Side-chain swaps in a minibinder for an ABM domain-containing protein

The target was a bacterial ABM domain-containing protein, with this sequence: MNIEKSNEIIELVVYTIKPDMNSVYVNTAIEKFRKLVMGFEGFISYEFYQSCRSKNIFMDFVRWESLEFAEEAAKQVKILQKSPEYNEYLDSFASLEIFNHFNQVKAWS

The starting minibinder had this sequence: MSEEAKEALKEFKKLYKKLEKKIDKEKYKMKLKENINKKTGITIYSIIVSPKDSKDEDNPELLGATTVKIKDGKSDKMKPSEELLKILEN

Modelled complex:
């Protein structure tokens, strides 16, 4: 019953990518960004999803050990992604729909 | 730490000192940060340049940044932001 990892935090990001940037984003830009995020303390996993009906809408599902780790990483990433290496990543976005952190309240299976 | 990783960190610290000599200390401050992920074995060292009177790093202007990433004894340097490149060139 006592699984302390139940305090994991979900970082959910939903966004739209410019149509002409889809291939660059999926094959190159997100990979560079994911590798940066994976380096931060508290990181658990990174899952990348595409909308089933809107080819240009994507979702990042990132698990963190705590909210404090997630928020610290977000602050650092915001600064670090300004490096020219991430220009394609930043240039790919058309709009940001959701950026939020969630804790599990209940689970059913 | 591998010899490649030690050398990469040494070069990164030299970059820090070079920036420190060139940065306008009346306007900016610098920070060297270390982020370690033991699960993935990735360590990231970052140089962050922010306004001198900034209260925290997430209220930033166009802060300049650069990193070196170390994984499995190998290093991977991130190119400095355009703001830092301008400082290094002057």
């Amino acid at each position: 019953m006592n699984i302390e990892k139940s305090n994991e935090i979900i970082e959910l990001v939903v966004y739209t990518i410019k149509p002409d940037m889809n291939s660059v984003y999926v094959n190159t830009a997100i990979e560079k960004f994911r590798k940066l995020v994976m380096g931060f303390e508290g990181f658990i996993s990174y899952e990348f999803y595409q909308s089933c009906r809107s080819k240009n809408i994507f979702m990042d599902f990132v698990r963190w050990e705590s909210l404090e780790f997630a928020e610290e990483a977000a602050k650092q990433v915001k600064i670090l992604q300004k490096s020219p290496e991430y220009n394609e990543y930043l240039d790919s976005f058309a709009s940001l729909e959701i950026f939020n952190h969630f804790n599990q309240v209940k689970a059913w299976s | 730490m591998s010899e490649e990783a030690k050398e990469a960190l040494k070069e990164f610290k030299k970059l820090y000192k070079k920036l420190e000599k060139k940065i306008d200390k009346e306007k900016y401050k610098m920070k060297l940060k270390e982020n370690i992920n033991k699960k993935t074995g990735i360590t990231i060292y970052s140089i962050i340049v922010s306004p001198k009177d900034s209260k925290d790093e997430d209220n930033p202007e166009l802060l300049g940044a650069t990193t070196v990433k170390i994984k499995d004894g190998k290093s991977d340097k991130m190119k400095p932001s355009e703001e830092l490149l301008k400082i290094l060139e002057n």

All structures and outcomes described here came from computation and remain predictions, unverified by experiment.

The first mutant, p.Ser81Trp, in a binder loop, was predicted to be deleterious relative to the parent sequence, meaning the best design so far. Neither version could be placed reliably on the target, so no contact explained the cost of the large aromatic ring.

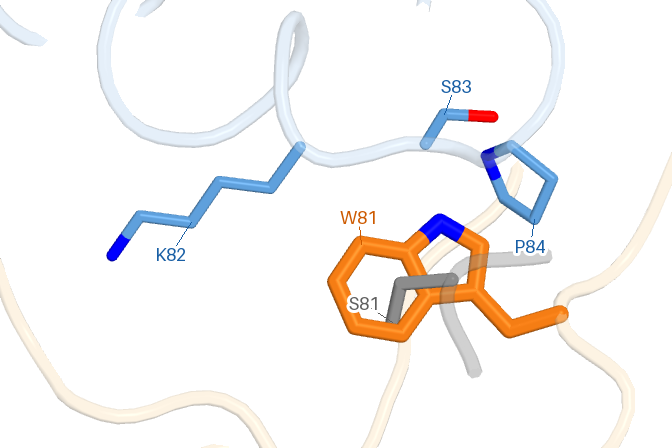
The p.Ser81Trp swap beside target Lys82, Ser83 and Pro84, with the old side chain in gray, the new one in orange and target residues in blue. In every panel, a dashed line is a polar contact in that particular model; the text counts only contacts that most of the models share.

In the binder's second strand, p.Ile42Trp was also predicted to be deleterious. It exchanged a branched side chain well suited to strands for a much bulkier one, and the docking stayed uncertain.

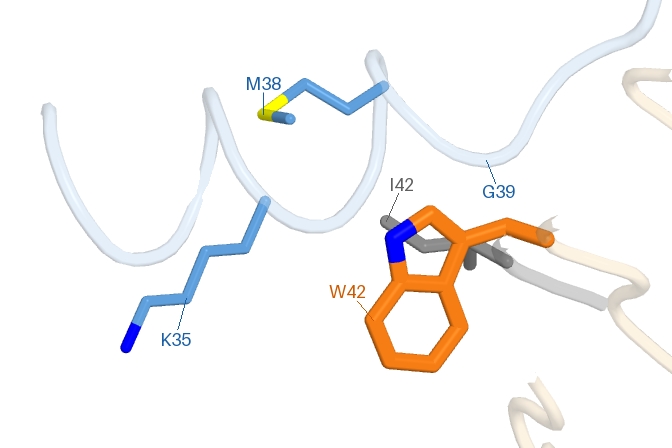
The p.Ile42Trp swap with target Lys35, Met38 and Gly39.

For p.Lys33His, in the first strand, the prediction was deleterious. A long, positive side chain became a shorter, mostly uncharged ring, with no trustworthy interface to interpret before or after.

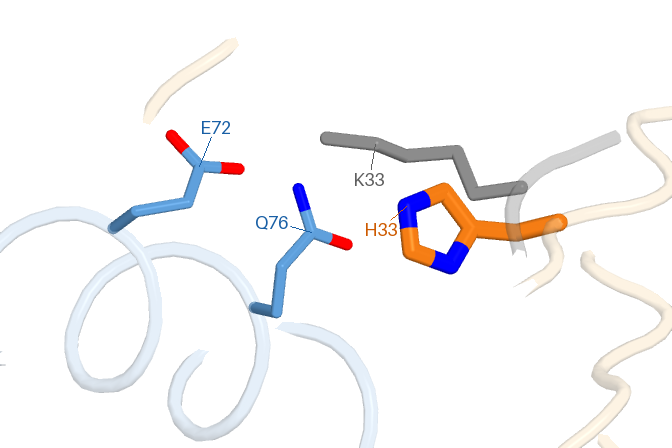
The p.Lys33His swap with target Glu72 and Gln76.

The loop swap p.Asp58Leu was predicted to be deleterious. Trading a negative charge for a hydrophobic group left the binder's position unresolved.

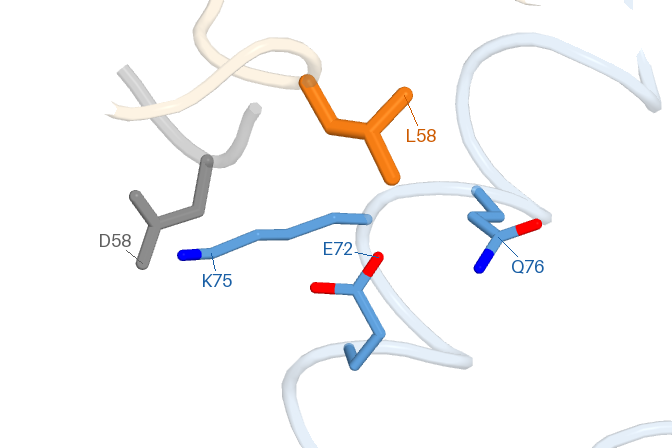
The p.Asp58Leu swap with target Glu72, Lys75 and Gln76, the old binder superimposed on the new pose.

One residue earlier, p.Glu57Gly came out as deleterious in the model. Glycine removed the charge and could have loosened the loop, but no definite binding mode emerged.

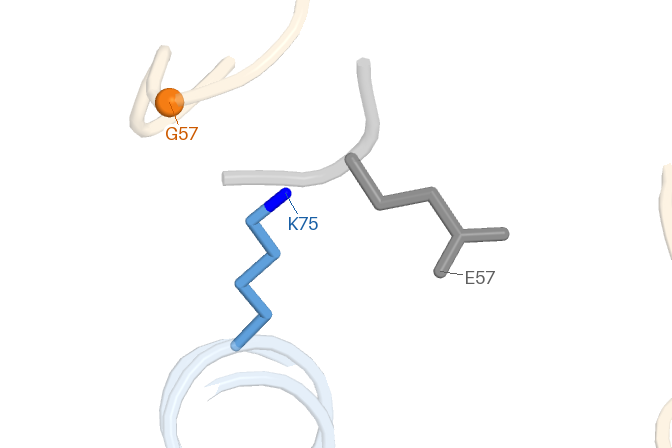
The p.Glu57Gly swap with target Lys75, the old binder superimposed on the new pose.

At the same position, p.Glu57Thr was likewise predicted to be deleterious. Both replacements discarded the carboxylate, which might have mattered, though the placement remained too doubtful to tell.

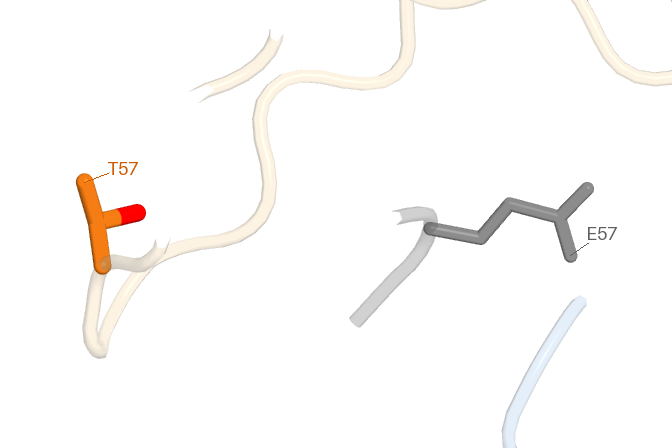
The p.Glu57Thr swap, the old binder superimposed on the new pose, with no target residue near enough to draw.

Back in the second strand, p.Ile42Val was predicted to be deleterious, again without dependable docking. A smaller and a larger side chain had now both fared worse than isoleucine, hinting that its size suited this position.

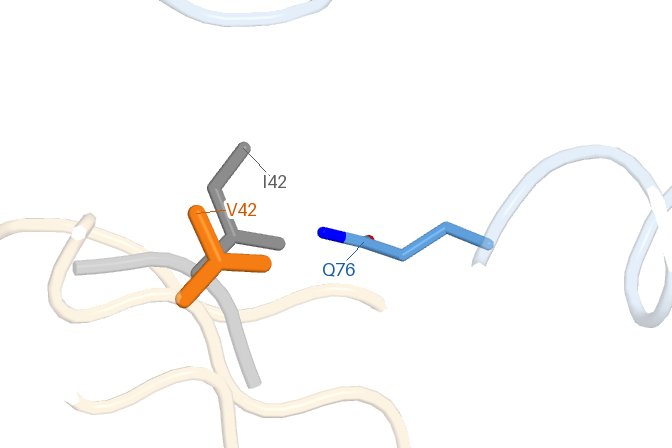
The p.Ile42Val swap with target Gln76.

The mutant p.Lys79Val, in a binder loop, was predicted to be strongly beneficial. Where the lysine version had no settled position, the valine rested against Pro84 and Glu85 in a target loop, and its backbone formed a hydrogen bond with Glu85. A compact hydrophobic group probably suited the proline ring better than a long, mobile, charged one. This mutant became the parent sequence.

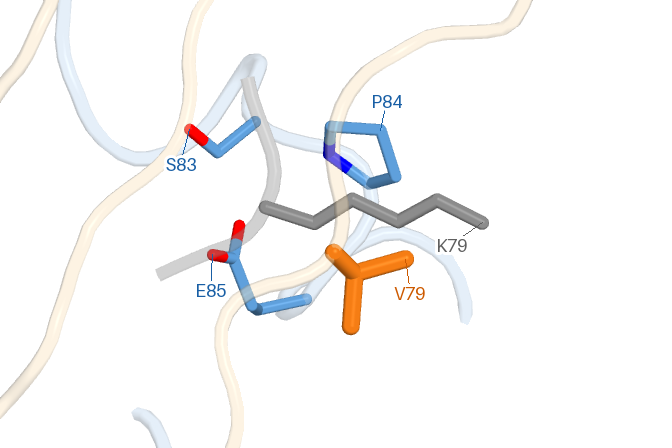
The p.Lys79Val swap with target Ser83, Pro84 and Glu85.

In another binder loop, p.Asn59Gln was predicted to be strongly deleterious. The asparagine had made a hydrogen bond to Lys82 on a target helix, whereas the glutamine leaned on target Lys78 instead. Binder Val79 also lost its backbone bond to target Glu85. The amide was the same but sat one carbon farther out, so the trouble was probably its reach. Asparagine stayed.

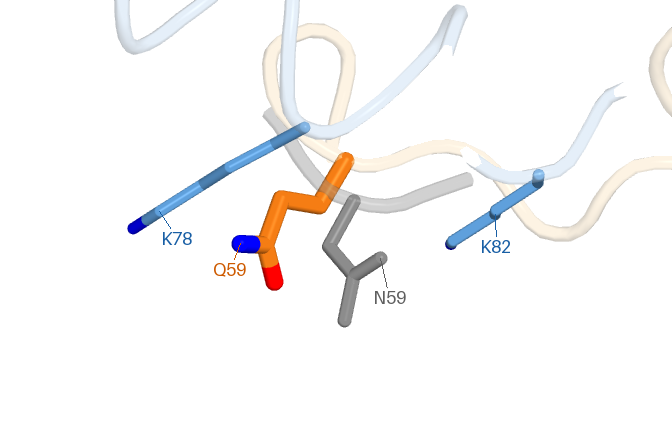
The p.Asn59Gln swap with target Lys78 and Lys82.

Next came p.Ala65Val, in the third strand, which was predicted to be beneficial. Alanine had only grazed target Ser83 and Pro84, while valine nestled against Lys82 and Ser83, where the target's helix gave way to a loop. Its extra methyl groups plausibly filled spare room, and valine also favors strands.

The surrounding contacts shifted too. Binder Thr67 moved its backbone hydrogen bond from target Glu85 to Ser83, binder Val79 let go of Glu85, and binder Asp76 came near that like-charged glutamate. Despite these apparent costs, the swap joined the parent sequence.

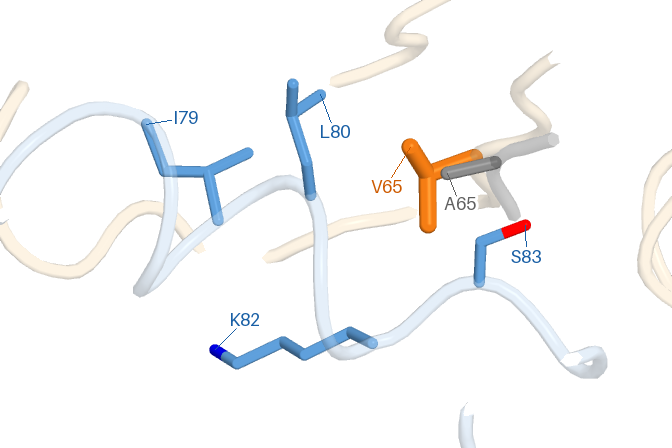
The p.Ala65Val swap with target Ile79, Leu80, Lys82 and Ser83.

The second-strand swap p.Ser50Ala was predicted to be neutral. Neither residue made lasting contact with the target. A salt bridge appeared elsewhere, between binder Lys69 and target Glu85, but brought no net gain, and serine was retained.

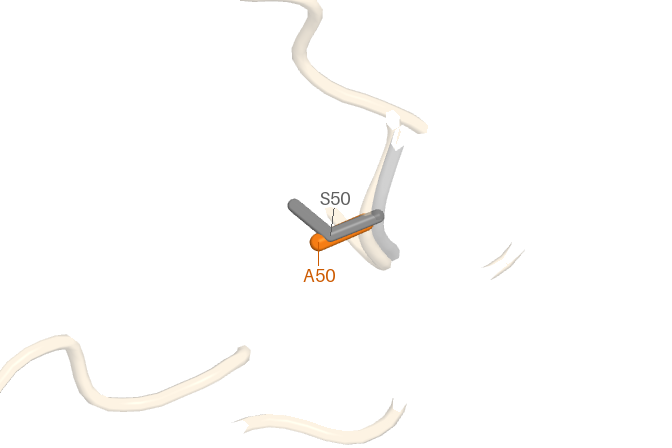
The p.Ser50Ala swap, with no target residue near enough to draw.

Reversing a charge in the binder's second helix with p.Glu82Lys was also neutral in the prediction. Neither side chain engaged the target consistently, which probably explained the indifference. The parent sequence was unchanged.

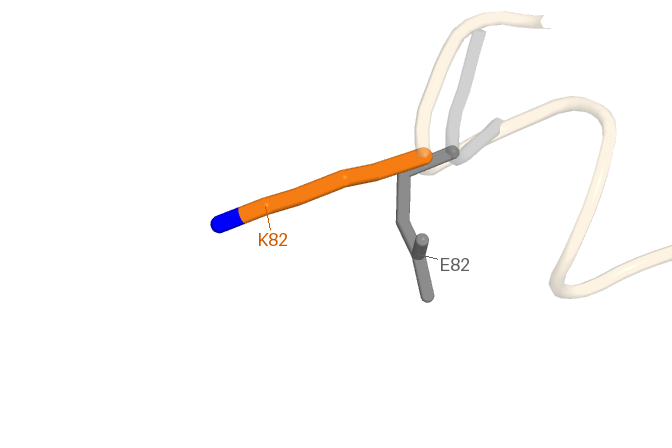
The p.Glu82Lys swap, with no target residue near enough to draw.

In the third strand, p.Lys69Leu was predicted to be beneficial. The lysine had lain against Lys35 and Leu36 on a target helix and made a hydrogen bond to target Tyr86. Leucine gave up that bond but kept both helix contacts. The likely advantage was a hydrophobic partner for Leu36, without a positive charge beside Lys35.

Nearby, binder Thr67 settled against target Ser83 with an added hydrogen bond, binder Lys71 came to rest on target Lys35, and binder Asp76 was no longer close to target Glu85. This swap was carried forward.

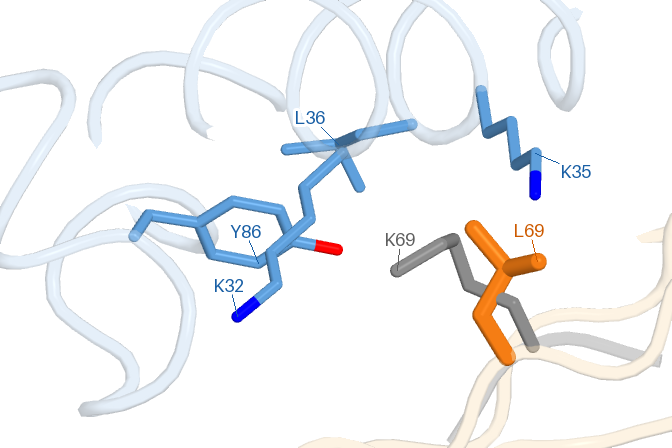
The p.Lys69Leu swap with target Lys32, Lys35, Leu36 and Tyr86.

For p.Asp76Ser, in a binder loop, the predicted effect was deleterious. The aspartate had no persistent partner on the target, and the serine merely brushed Glu85. The losses lay elsewhere: binder Val65, Leu69 and Lys71 parted from target Leu80, Leu36 and Lys35, respectively. Aspartate may have shaped the loop in a way that positioned the third strand, and it was kept.

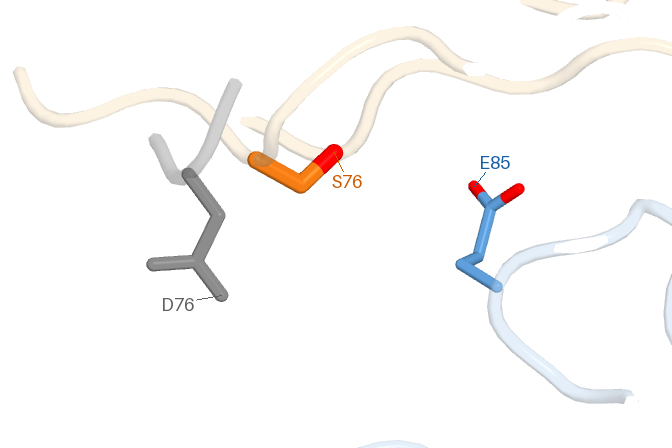
The p.Asp76Ser swap with target Glu85.

On that third strand, p.Lys71Gly was predicted to be deleterious. The lysine had lain along target Lys35, presumably through the hydrocarbon parts of their side chains, and glycine offered no replacement. Binder Asp72 picked up Lys35, and binder Leu63 met target Ile79 and Lys82. However, binder Asn35 lost its hydrogen bond to target Gln76, and binder Leu62 left Ile79. Glycine may also have weakened the strand, and it was not adopted.

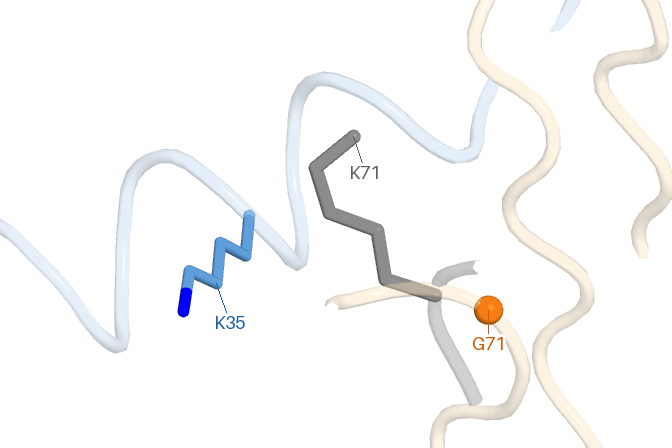
The p.Lys71Gly swap with target Lys35.

The loop mutant p.Asn59Asp was predicted to be neutral. In the current parent sequence, the asparagine only skimmed target Lys78 and Lys82. Aspartate lay against Lys78 and formed salt bridges with both, but exposed charge pairs often gain little over contact with water. Alongside the earlier glutamine result, this suggested that length mattered more here than charge. Asparagine remained.

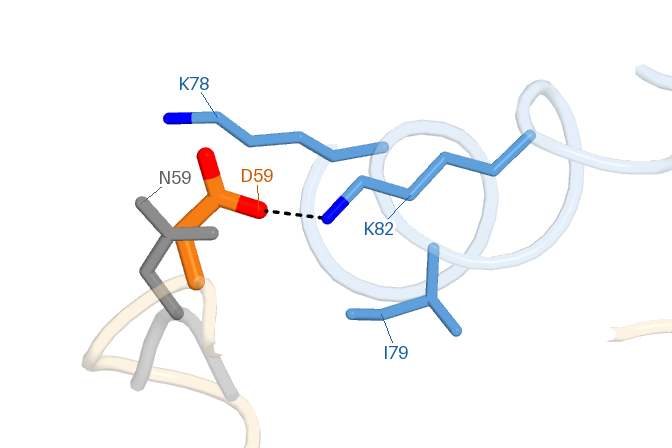
The p.Asn59Asp swap with target Lys78, Ile79 and Lys82.

With p.Thr67Arg, in the third strand, the predicted outcome was neutral. Threonine had sat against target Leu80 and Ser83, hydrogen bonding to Ser83 and Glu85. Arginine instead lay against Glu85 and Tyr86, with a salt bridge to the former and a hydrogen bond to the latter. Binder Val79 regained target Glu85, while binder Lys33 lost its bond to target Gln76. Gains and losses apparently balanced, and threonine stayed.

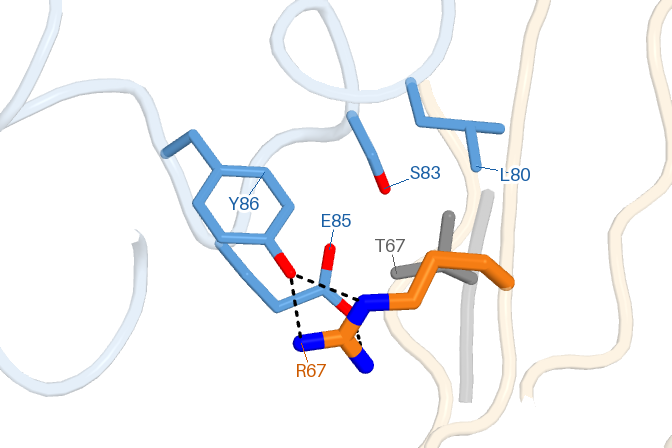
The p.Thr67Arg swap with target Leu80, Ser83, Glu85 and Tyr86.

In the first strand, p.Asn37Ser was predicted to be strongly deleterious. Asparagine had fitted against target Gly39 and Phe40 at the end of a helix, hydrogen bonding to the backbone of Met38 and Phe40. Serine kept only the Gly39 contact, probably because its short hydroxyl side chain could not stand in for the amide. Binder Val65 also lost target Leu80, and binder Thr67 lost a hydrogen bond to target Ser83. The swap was dropped.

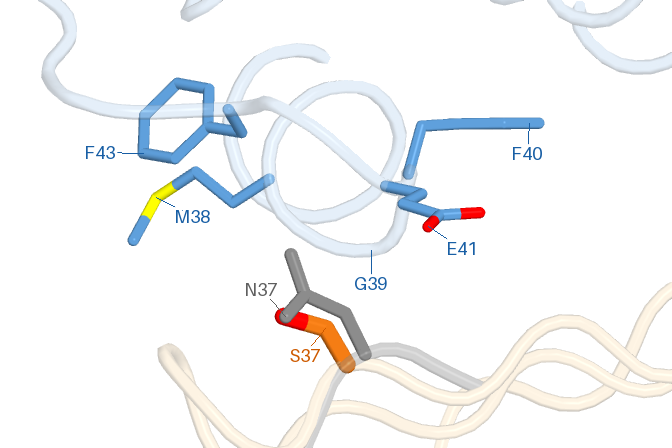
The p.Asn37Ser swap with target Met38, Gly39, Phe40, Glu41 and Phe43.

At the same site, p.Asn37Glu was also predicted to be strongly deleterious, and the binder could no longer be docked with any certainty. Glutamate was longer, negatively charged and unable to donate hydrogen bonds to backbone carbonyls. Together, these mutants suggested that the site needed both the size and the bonding pattern of asparagine, which was retained.

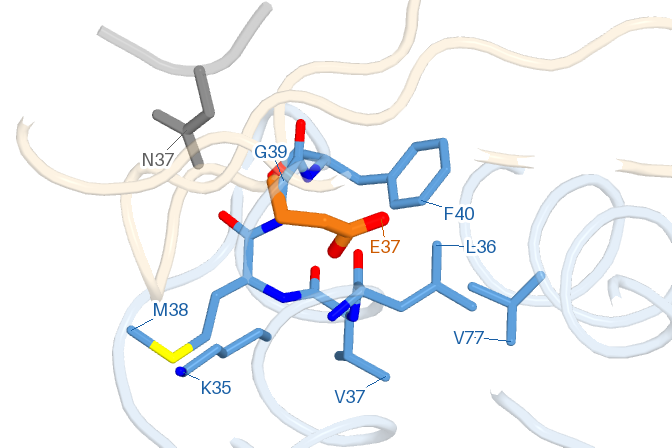
The p.Asn37Glu swap superimposed on the earlier design's pose, with target Lys35, Leu36, Val37, Met38, Gly39, Phe40 and Val77.

The best design overall carried p.Lys79Val, p.Ala65Val and p.Lys69Leu. It was predicted to be far better than the start, with a well-defined interface, and had this sequence: MSEEAKEALKEFKKLYKKLEKKIDKEKYKMKLKENINKKTGITIYSIIVSPKDSKDEDNPELLGVTTVLIKDGKSDKMVPSEELLKILEN

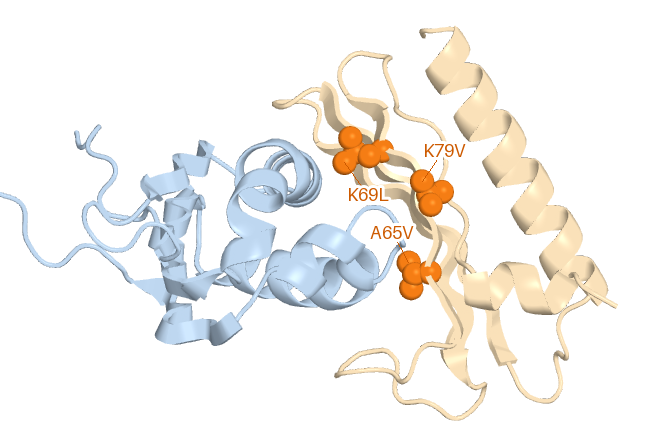
The whole final complex, with the target in pale blue, the binder in pale orange and side chains differing from the start as orange spheres.

For this target, the predictions favored modestly sized hydrophobic side chains laid over the helices and an adjoining loop: binder Val79 on target Pro84, binder Val65 on target Leu80, Lys82 and Ser83, and binder Leu69 on target Lys35 and Leu36. Binder Ile42 and Ile44 covered the target surface around Gly39, while binder Ile48, Pro60 and Leu62 gathered around target Ile79, although most of these positions were never varied.

Among polar residues, the predictions most clearly favored asparagine at binder position 37, bonded to the backbone of target Met38 and Phe40. Binder position 59 accepted a short asparagine or aspartate, and position 67 either threonine or arginine facing the target loop. The modelled interface also included bonds from binder Lys33 and Asn35 to target Gln76, from binder Thr40 to the backbone of target Met38, and from binder Lys39 to target Glu65.

The predictions argued against replacing binder Asn37, lengthening position 59, stripping the side chain from Lys71, or treating Asp76 as dispensable because it lacked a target partner. New salt bridges brought no net predicted gain, whereas each favored swap supplied a valine or leucine that fitted against the target.